# Reshaping a minibinder against uracil phosphoribosyltransferase

The binder covered a mixed surface on uracil phosphoribosyltransferase from Desulfurobacteriaceae: a hydrophobic patch spanning a helix and neighbouring strands, bordered by tyrosines and positively charged side chains. The 67-residue minibinder met it mainly through its second and third helices. All structures and binding effects described here were computed, not measured.

Target sequence: MKLKVIESSLSKIFLTILRDVKTNYPRFREYLERISEILISEALFDVNLKESEIETPLSETVGFKPAEEVVFIPILRAGLSMVPPALKVYPYGRLGFIGTYRNEETLEPVNYYVKFPLIKNAKYLILDPMLATGGTASQSVKTLIEAGIKEENITFVSVVSAPEGVEKLKEFEGLTVVTAAVDEKLNQDGYIVPGLGDAGDRFCGTENVEVVESHGI

Starting binder: SKIEEEIQKLEESGDYEDPFEKLDKLFKIVEKYPKEGKEHIEELIYYYLMVALGFDTIEELEEYLNQ

Backbone model:
């Protein structure tokens, strides 16, 4: 597993805004998209290119086009927040989706929705703003591997990561992880510290929403 | 069904301030009923992306994604 921590001035500025408890959800949403653009750009830094002849208003010259497919795979629900910025940065990307919930009895992640194109030698970017325990991330990587995708073609992209989650993903030798920070630890409730809170709730403005529990479970 | 009743209750109440809050609440409902919620997932994903990317119709979104 190759770890890339993106520590540009812009990523530091945007991450500071995301961490700040005073940042409201419209501003949080804006800056989550801004930092996602940086992270996706870094994850795609070396996408394979092919030459193409083009004509500018002044002359003919050599341009470039993508020579490989890219598939973005958000982990539902929070990873969806990273898809609009990913498509703005790289509009040629295809989409897949992985939806996972935690079985409350076994505490193991379970896929409830999996749909993605299987393209030989495509680059696959798994998107999730938070790499916490690494359980969901590990299961998502395994899902792609079991479909026949090589580890070397998989990149996991997160905004913040816990050391525990990074350690979990080391079992995948070919995997790349791109993140804006590796924080201190997970707390007792599984939150990344110092972190930024619950990225999904802060992005959607649902921090104050009580969980509606079905008594018919 | 119970999932459809909760979705309808949320839509009728209007207990959300913007489309992203509505969608997050809808996803949370669907996640509570993983067996029954499967048929709603793709619709919620596409509606989310339509709103987030600023399209007026699902057809415009699909055209954009297939370029």
């Amino acid at each position: 597993m190759k770890l890339k921590v993106i520590e540009s001035s812009l990523s530091k500025i945007f991450l500071t805004i995301l961490r700040d408890v005073k940042t409201n959800y419209p501003r949080f949403r804006e800056y989550l998209e801004r930092i996602s653009e940086i992270l996706i750009s870094e994850a795609l830094f070396d996408v394979n290119l092919k030459e193409s002849e083009i004509e500018t208003p002044l002359s003919e010259t050599v341009g470039f086009k993508p020579a490989e497919e890219v598939v973005f795979i958000p982990i539902l629900r929070a990873g969806l927040s990273m898809v609009p910025p990913a498509l703005k940065v790289y509009p040629y990307g295809r989409l897949g989706f992985i939806g996972t919930y935690r079985n409350e009895e076994t505490l193991e992640p379970v896929n409830y929705y999996v749909k993605f194109p299987l393209i030989k030698n495509a680059k696959y970017l798994i998107l999730d703003p938070m790499l916490a325990t690494g359980g969901t991330a590990s299961q998502s990587v395994k899902t792609l591997i079991e479909a026949g995708i090589k580890e070397e073609n998989i990149t996991f992209v997160s905004v913040v990561s816990a050391p525990e989650g990074v350690e979990k993903l080391k079992e995948f030798e070919g995997l790349t992880v791109v993140t804006a920070a590796v924080d201190e630890k997970l707390n007792q409730d599984g939150y990344i510290v110092p972190g930024l809170g619950d990225a999904g709730d802060r992005f959607c403005g649902t921090e104050n929403v009580e969980v509606v529990e079905s008594h018919g479970i | 069904s119970k999932i459809e009743e909760e979705i309808q209750k949320l839509e009728e109440s209007g207990d959300y301030e913007d489309p992203f809050e509505k969608l997050d609440k809808l996803f949370k409902i669907v996640e509570k009923y993983p067996k029954e919620g499967k048929e709603h997932i793709e619709e919620l994903i596409y509606y989310y992306l339509m709103v987030a990317l600023g399209f007026d119709t699902i057809e415009e979104l699909e055209e954009y994604l297939n370029q």

## Mutant 1: E42W/Y64I/L65I

Binder E42 formed a salt bridge with target K115, L65 rested on target L95, and Y64 grazed the surface. One would expect this mutant to bind far more weakly than the starting design. It could not be placed reliably, so the lost charge pair was only a possible cause.

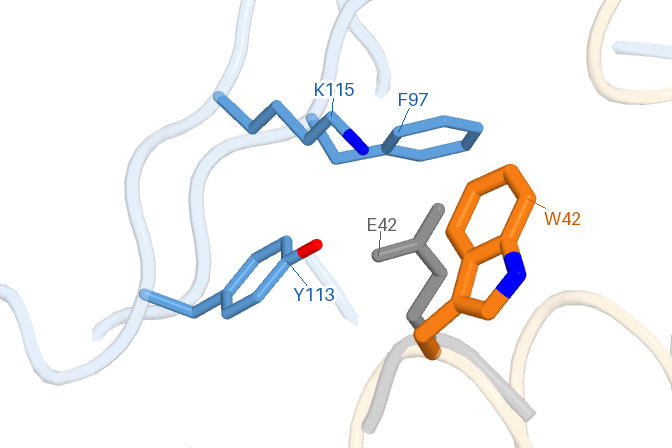
E42W near target F97, Y113 and K115, with the old side chain gray, the new one orange and target residues blue. Here and below, any dashes link polar atoms that lie close in one sampled model; the text follows the consensus of the predictions, so the two can differ.

## Mutant 2: P34Y/E42W/I45F

Binder P34 lay against target Y101, E42 paired with target K115, and I45 sat among target L76, F97 and Y113. The prediction marked this mutant as strongly affinity-lowering. No dependable complex emerged; three larger aromatic side chains may have crowded the interface.

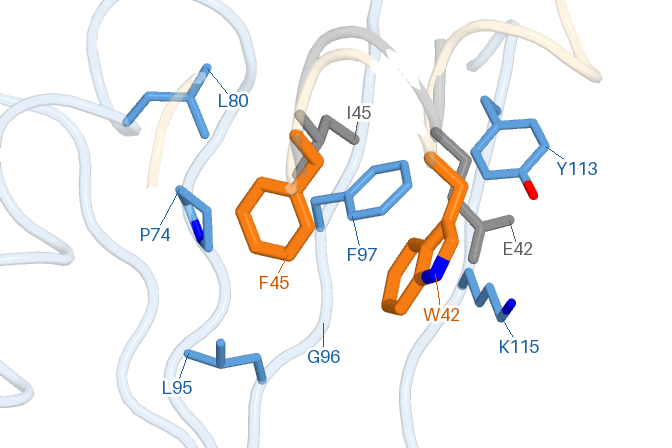
I45F and E42W with target L80, F97, Y113 and K115.

## Mutant 3: D18N/K28E/G37A

Binder D18 paired with target R29, while G37 had no lasting contact. Binder K28 bonded to target D201 and T206 but lay beside the target's positive R77. The computed classification was affinity-enhancing, and all three changes were carried forward.

E28 now formed a salt bridge with R77, plausibly turning repulsion into attraction. N18 leaned on target Y25 and hydrogen-bonded to the target backbone at C204. A37 reached target Y112, and alanine also favors a helix more than glycine does. Any of the three could have contributed.

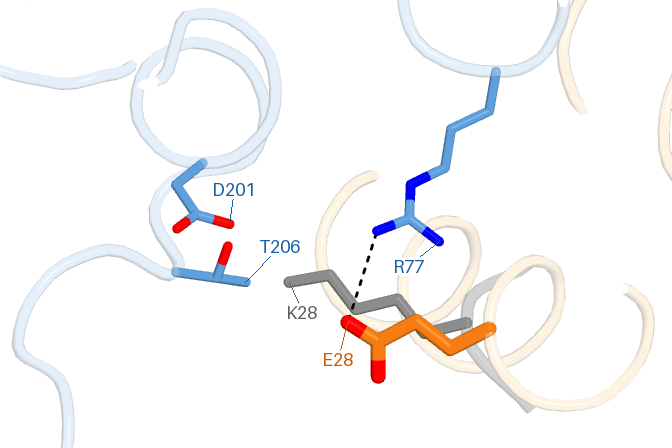
K28E with target R77, D201 and T206.

## Mutant 4: I7M/E21Q/K38P

Binder E21 touched target T206, K38 skimmed target Y112 and Y113, and I7 had no steady partner. With these changes, predicted binding went up, making this the best design so far.

Q21 kept the T206 contact and added a hydrogen bond to the target backbone at G205. An amide can donate such a bond where a carboxylate cannot, which may have helped. M7 and P38 gained no contacts, though they could have influenced the fold.

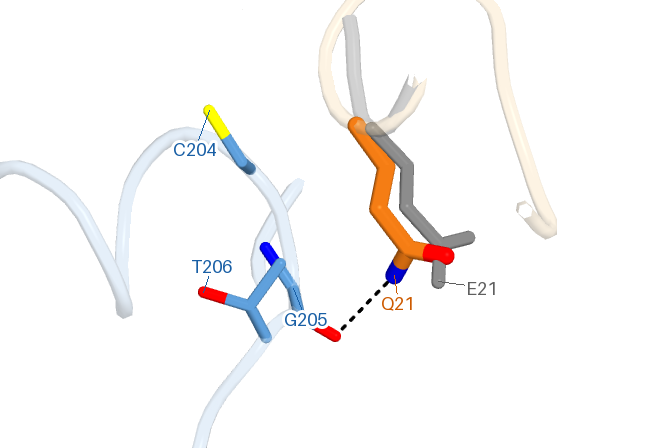
E21Q with target C204, G205 and T206.

## Mutant 5: N18D/D24E/L44V

Binder N18 bonded to target Y25 and C204, D24 paired with target R77, and L44 made no steady contact. One would expect weaker binding than for the best design so far. D18 lost the C204 backbone bond, and although E24 held R77, binder E28 let go of it. The longer acid may have disturbed how the arginine was shared.

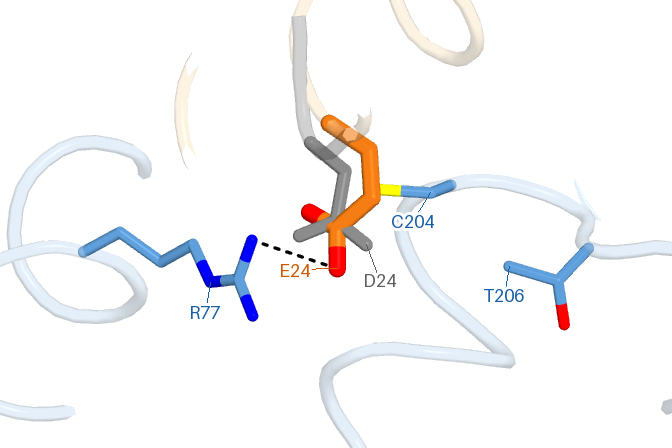
D24E with target R77, C204 and T206.

## Mutant 6: E42D/I45L/Y48F

Binder E42 paired with target K115, while I45 and Y48 both covered target L80. The mutant was predicted to be sharply affinity-lowering. D42 kept the salt bridge, and L45 and F48 added contacts, but binder I41 lost target L76 and binder L49 lost target V83 and P84. Even conservative changes may have shifted how helix 3 sat.

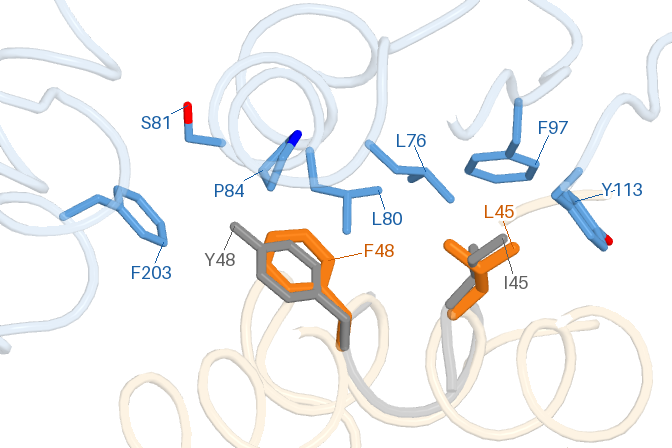
I45L and Y48F with target L76, L80, P84, F97 and F203.

## Mutant 7: F27Y/Y48M/L65A

Binder F27 lay across target R77 and L80, Y48 shared that leucine, and L65 met target L95. The modelled classification was strongly affinity-reducing, with no trustworthy binding arrangement. Burying a hydroxyl or losing hydrophobic bulk might have been responsible.

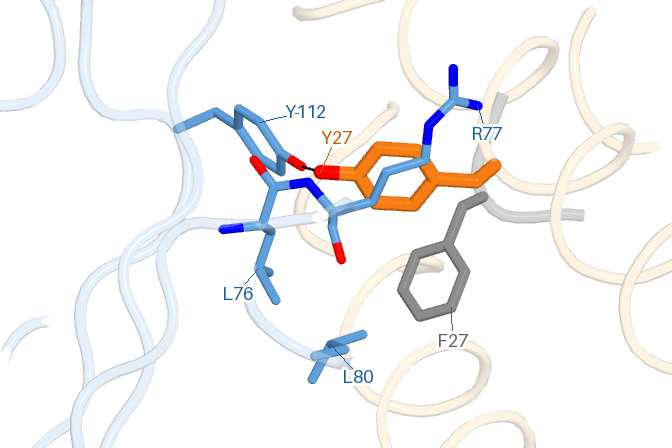
F27Y with target L76, R77, L80 and Y112.

## Mutant 8: E28L/E42R/L65Y

Binder E28 and E42 paired with target R77 and K115 respectively, and L65 touched target L95. After these changes, computed binding fell steeply. L28 touched R77 without a salt bridge, R42 put a positive charge beside K115, and Y65 moved to target L87. Poorer charge matching was a likely cause.

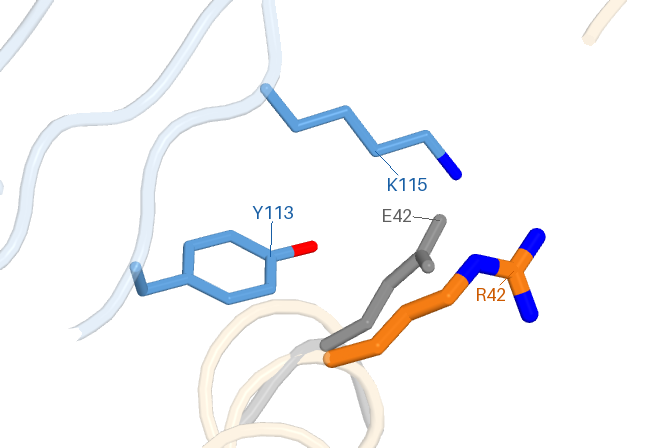
E42R with target Y113 and K115.

## Mutant 9: F20Y/E31I/Y64F

Binder F20 nestled against target R29, F203 and C204, E31 bonded to target R77 and Y112, and Y64 rested on target L87. One would expect this mutant to bind less tightly. Y20 kept its neighbours, but I31 lost the salt bridge and hydrogen bond, and F64 only brushed L87. The missing polar bonds may explain part of the decline.

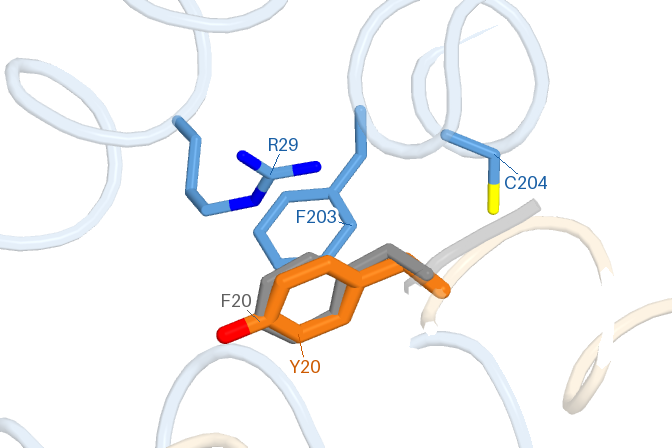
F20Y with target R29, F203 and C204.

## Mutant 10: E28I/Y48F/L49I

Binder E28 paired with target R77, Y48 covered target L80, and L49 met target V83 and P84. The prediction labelled this mutant affinity-lowering. F48 reached target S81 and F203, and I49 traded P84 for target F97. The added packing apparently failed to repay the salt bridge that I28 could not make.

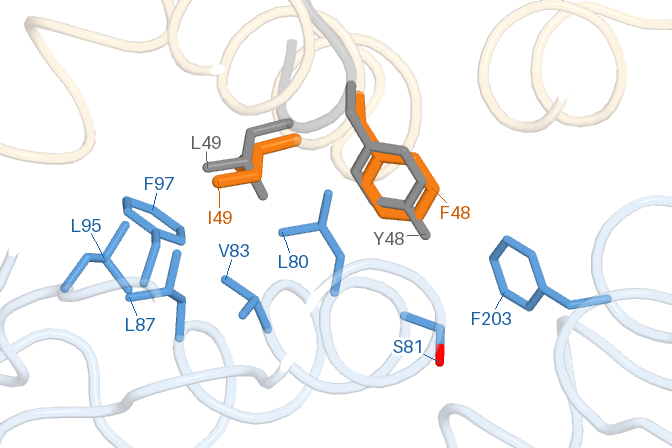
L49I and Y48F with target L80, S81, V83, F97 and F203.

## Mutant 11: F20D/D24E/E28K

Binder F20 lay against target R29, F203 and C204, while D24 and E28 both paired with target R77. The computed class was affinity-reducing. D20 gained a salt bridge to R29 but gave up the ring's packing. E24 and K28 each had a salt bridge but also a like-charged target neighbour, D201 and R77 respectively. The new charge pairs seemingly did not cover these costs.

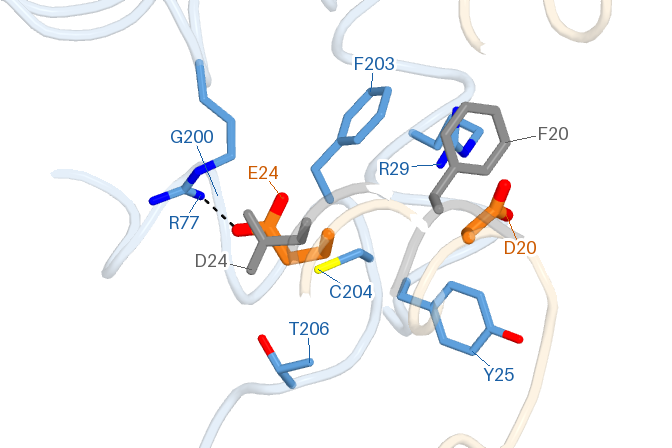
D24E and F20D with target R29, R77, F203 and C204.

## Mutant 12: F27E/Y48L/L53I

Binder F27 and Y48 both contacted target L80, and L53 rested on target P84. With these changes, predicted binding dropped sharply, and the binder's position became uncertain. An acid might suit nearby target R77, but removing both rings probably left L80 poorly covered.

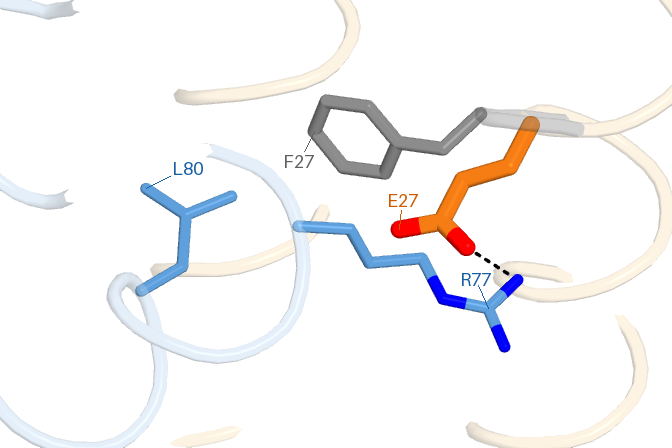
F27E with target R77 and L80.

## Mutant 13: F20Y/E42K/Y48Q

Binder F20 touched target F203 and its neighbours, E42 paired with target K115, and Y48 lay on target L80. One would expect a weaker hold on the target. Y20 and Q48 retained their partners, while K42 faced K115 with the same charge, making repulsion a plausible contributor.

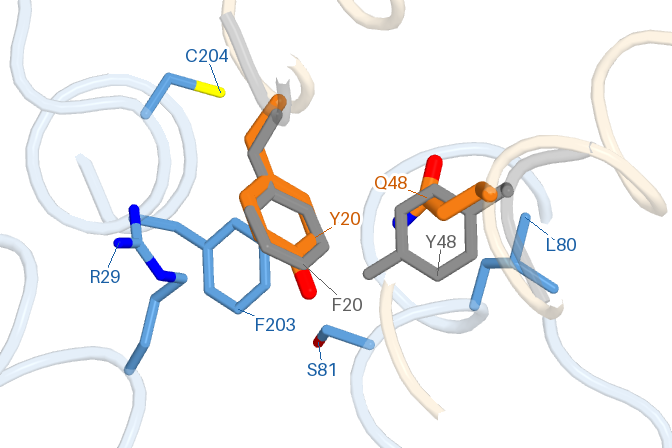
F20Y and Y48Q with target R29, L80, F203 and C204.

## Mutant 14: E31D/P38N/Y64E

Binder E31 linked target R77 and Y112, P38 sat at the fringe, and Y64 met target L87. This mutant was modelled as strongly affinity-lowering. D31 scarcely reached either partner, N38 stayed peripheral, and E64 left the surface. Position 31 may need length as well as charge.

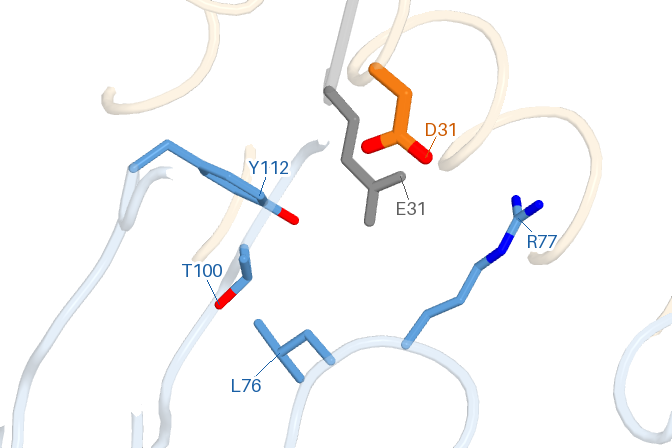
E31D with target R77 and Y112.

## Mutant 15: N18D/Q21E/P34G

Binder N18 and Q21 bonded to the target backbone at C204 and G205, and P34 touched target Y101. The predicted classification was heavily affinity-reducing. Both backbone bonds vanished, although D18 paired with target R29, and G34 hardly met Y101. Losing the amide donors and loosening the loop could both have mattered.

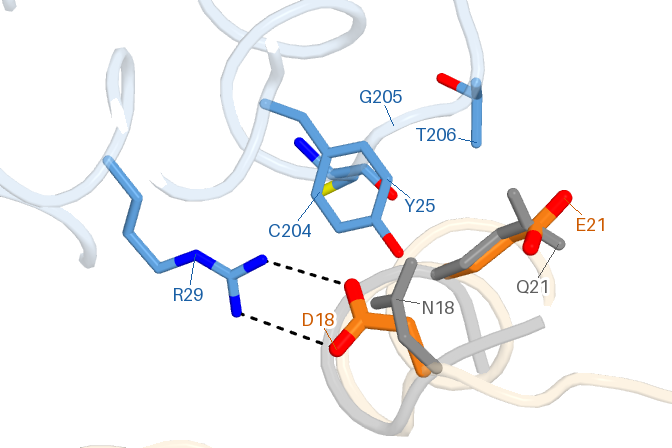
N18D and Q21E with target Y25, R29, C204, G205 and T206.

## Mutant 16: P19K/Y48T/E62K

Binder Y48 covered target L80, whereas P19 and E62 had no steady partners. With these changes, modelled binding went down. T48 still touched L80 and neither lysine engaged the target, but binder Q21 lost its backbone bond and binder I45 slipped off L80. The effect may have been indirect.

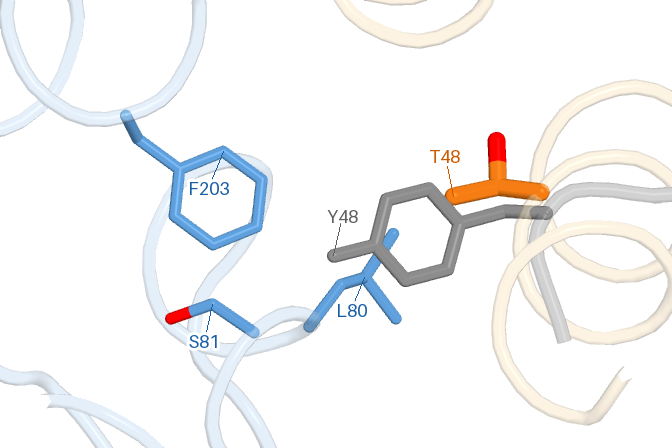
Y48T with target L80, S81 and F203.

## Mutant 17: F27K/E31N/A37F

Binder F27 and E31 both contacted target R77, and A37 fitted against target Y112. One would expect far weaker binding than for the best design so far. No reliable placement was found. Extra positive charge near R77 and crowding at Y112 were possible reasons.

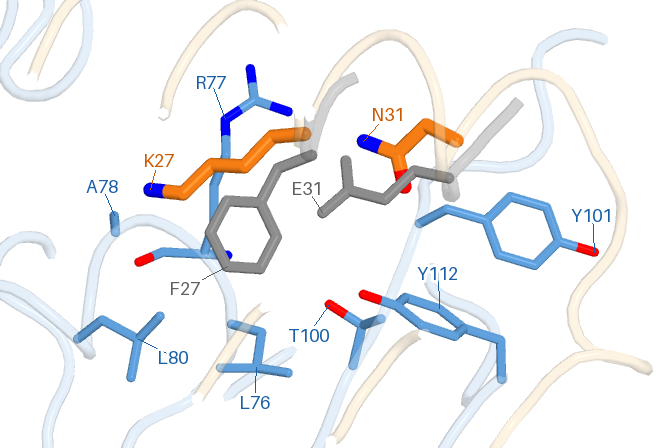
E31N and F27K, laid onto the earlier design's pose, with target R77, L80 and Y112.

## What this target wants from a binder

The best design overall was mutant 4, which carried I7M/D18N/E21Q/K28E/G37A/K38P and was predicted to bind far better than the start.

Final binder: SKIEEEMQKLEESGDYENPFQKLDKLFEIVEKYPKEAPEHIEELIYYYLMVALGFDTIEELEEYLNQ

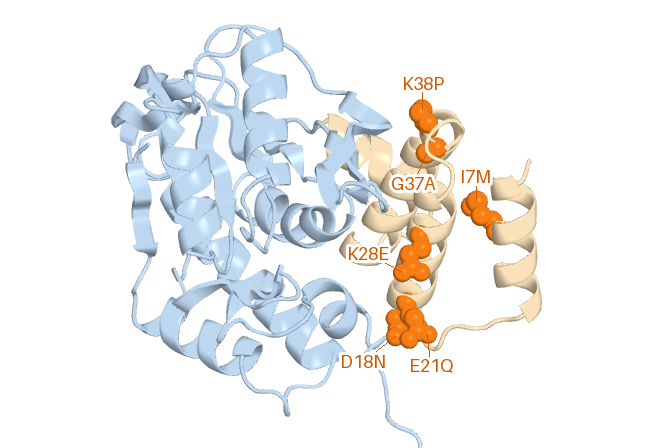
The final complex, with the target pale blue, the binder pale orange and side chains that differ from the start as orange spheres.

Because changes always came in groups, the preferences at single positions are inferences. The predictions favor acids facing the target's basic residues: binder D24, E28 and E31 around target R77, and binder E42 at target K115. Beside the target backbone at C204 and G205, they favor the neutral amides of binder N18 and Q21.

For packing, they favor binder F20 against target F203, binder F27 and Y48 over target L80, and the aliphatic binder residues I41, I45, L49 and L53 along the hydrophobic patch. At the edges, binder P34, A37, Y64 and L65 met target Y101, Y112, L87 and L95 respectively.

The predictions argue against positive charge at binder positions 28 and 42, acids at 18 and 21, replacing the rings at 20, 27 and 48, and altering acid length at 24, 31 and 42. Mutants that gained packing while disturbing existing contacts still fared worse.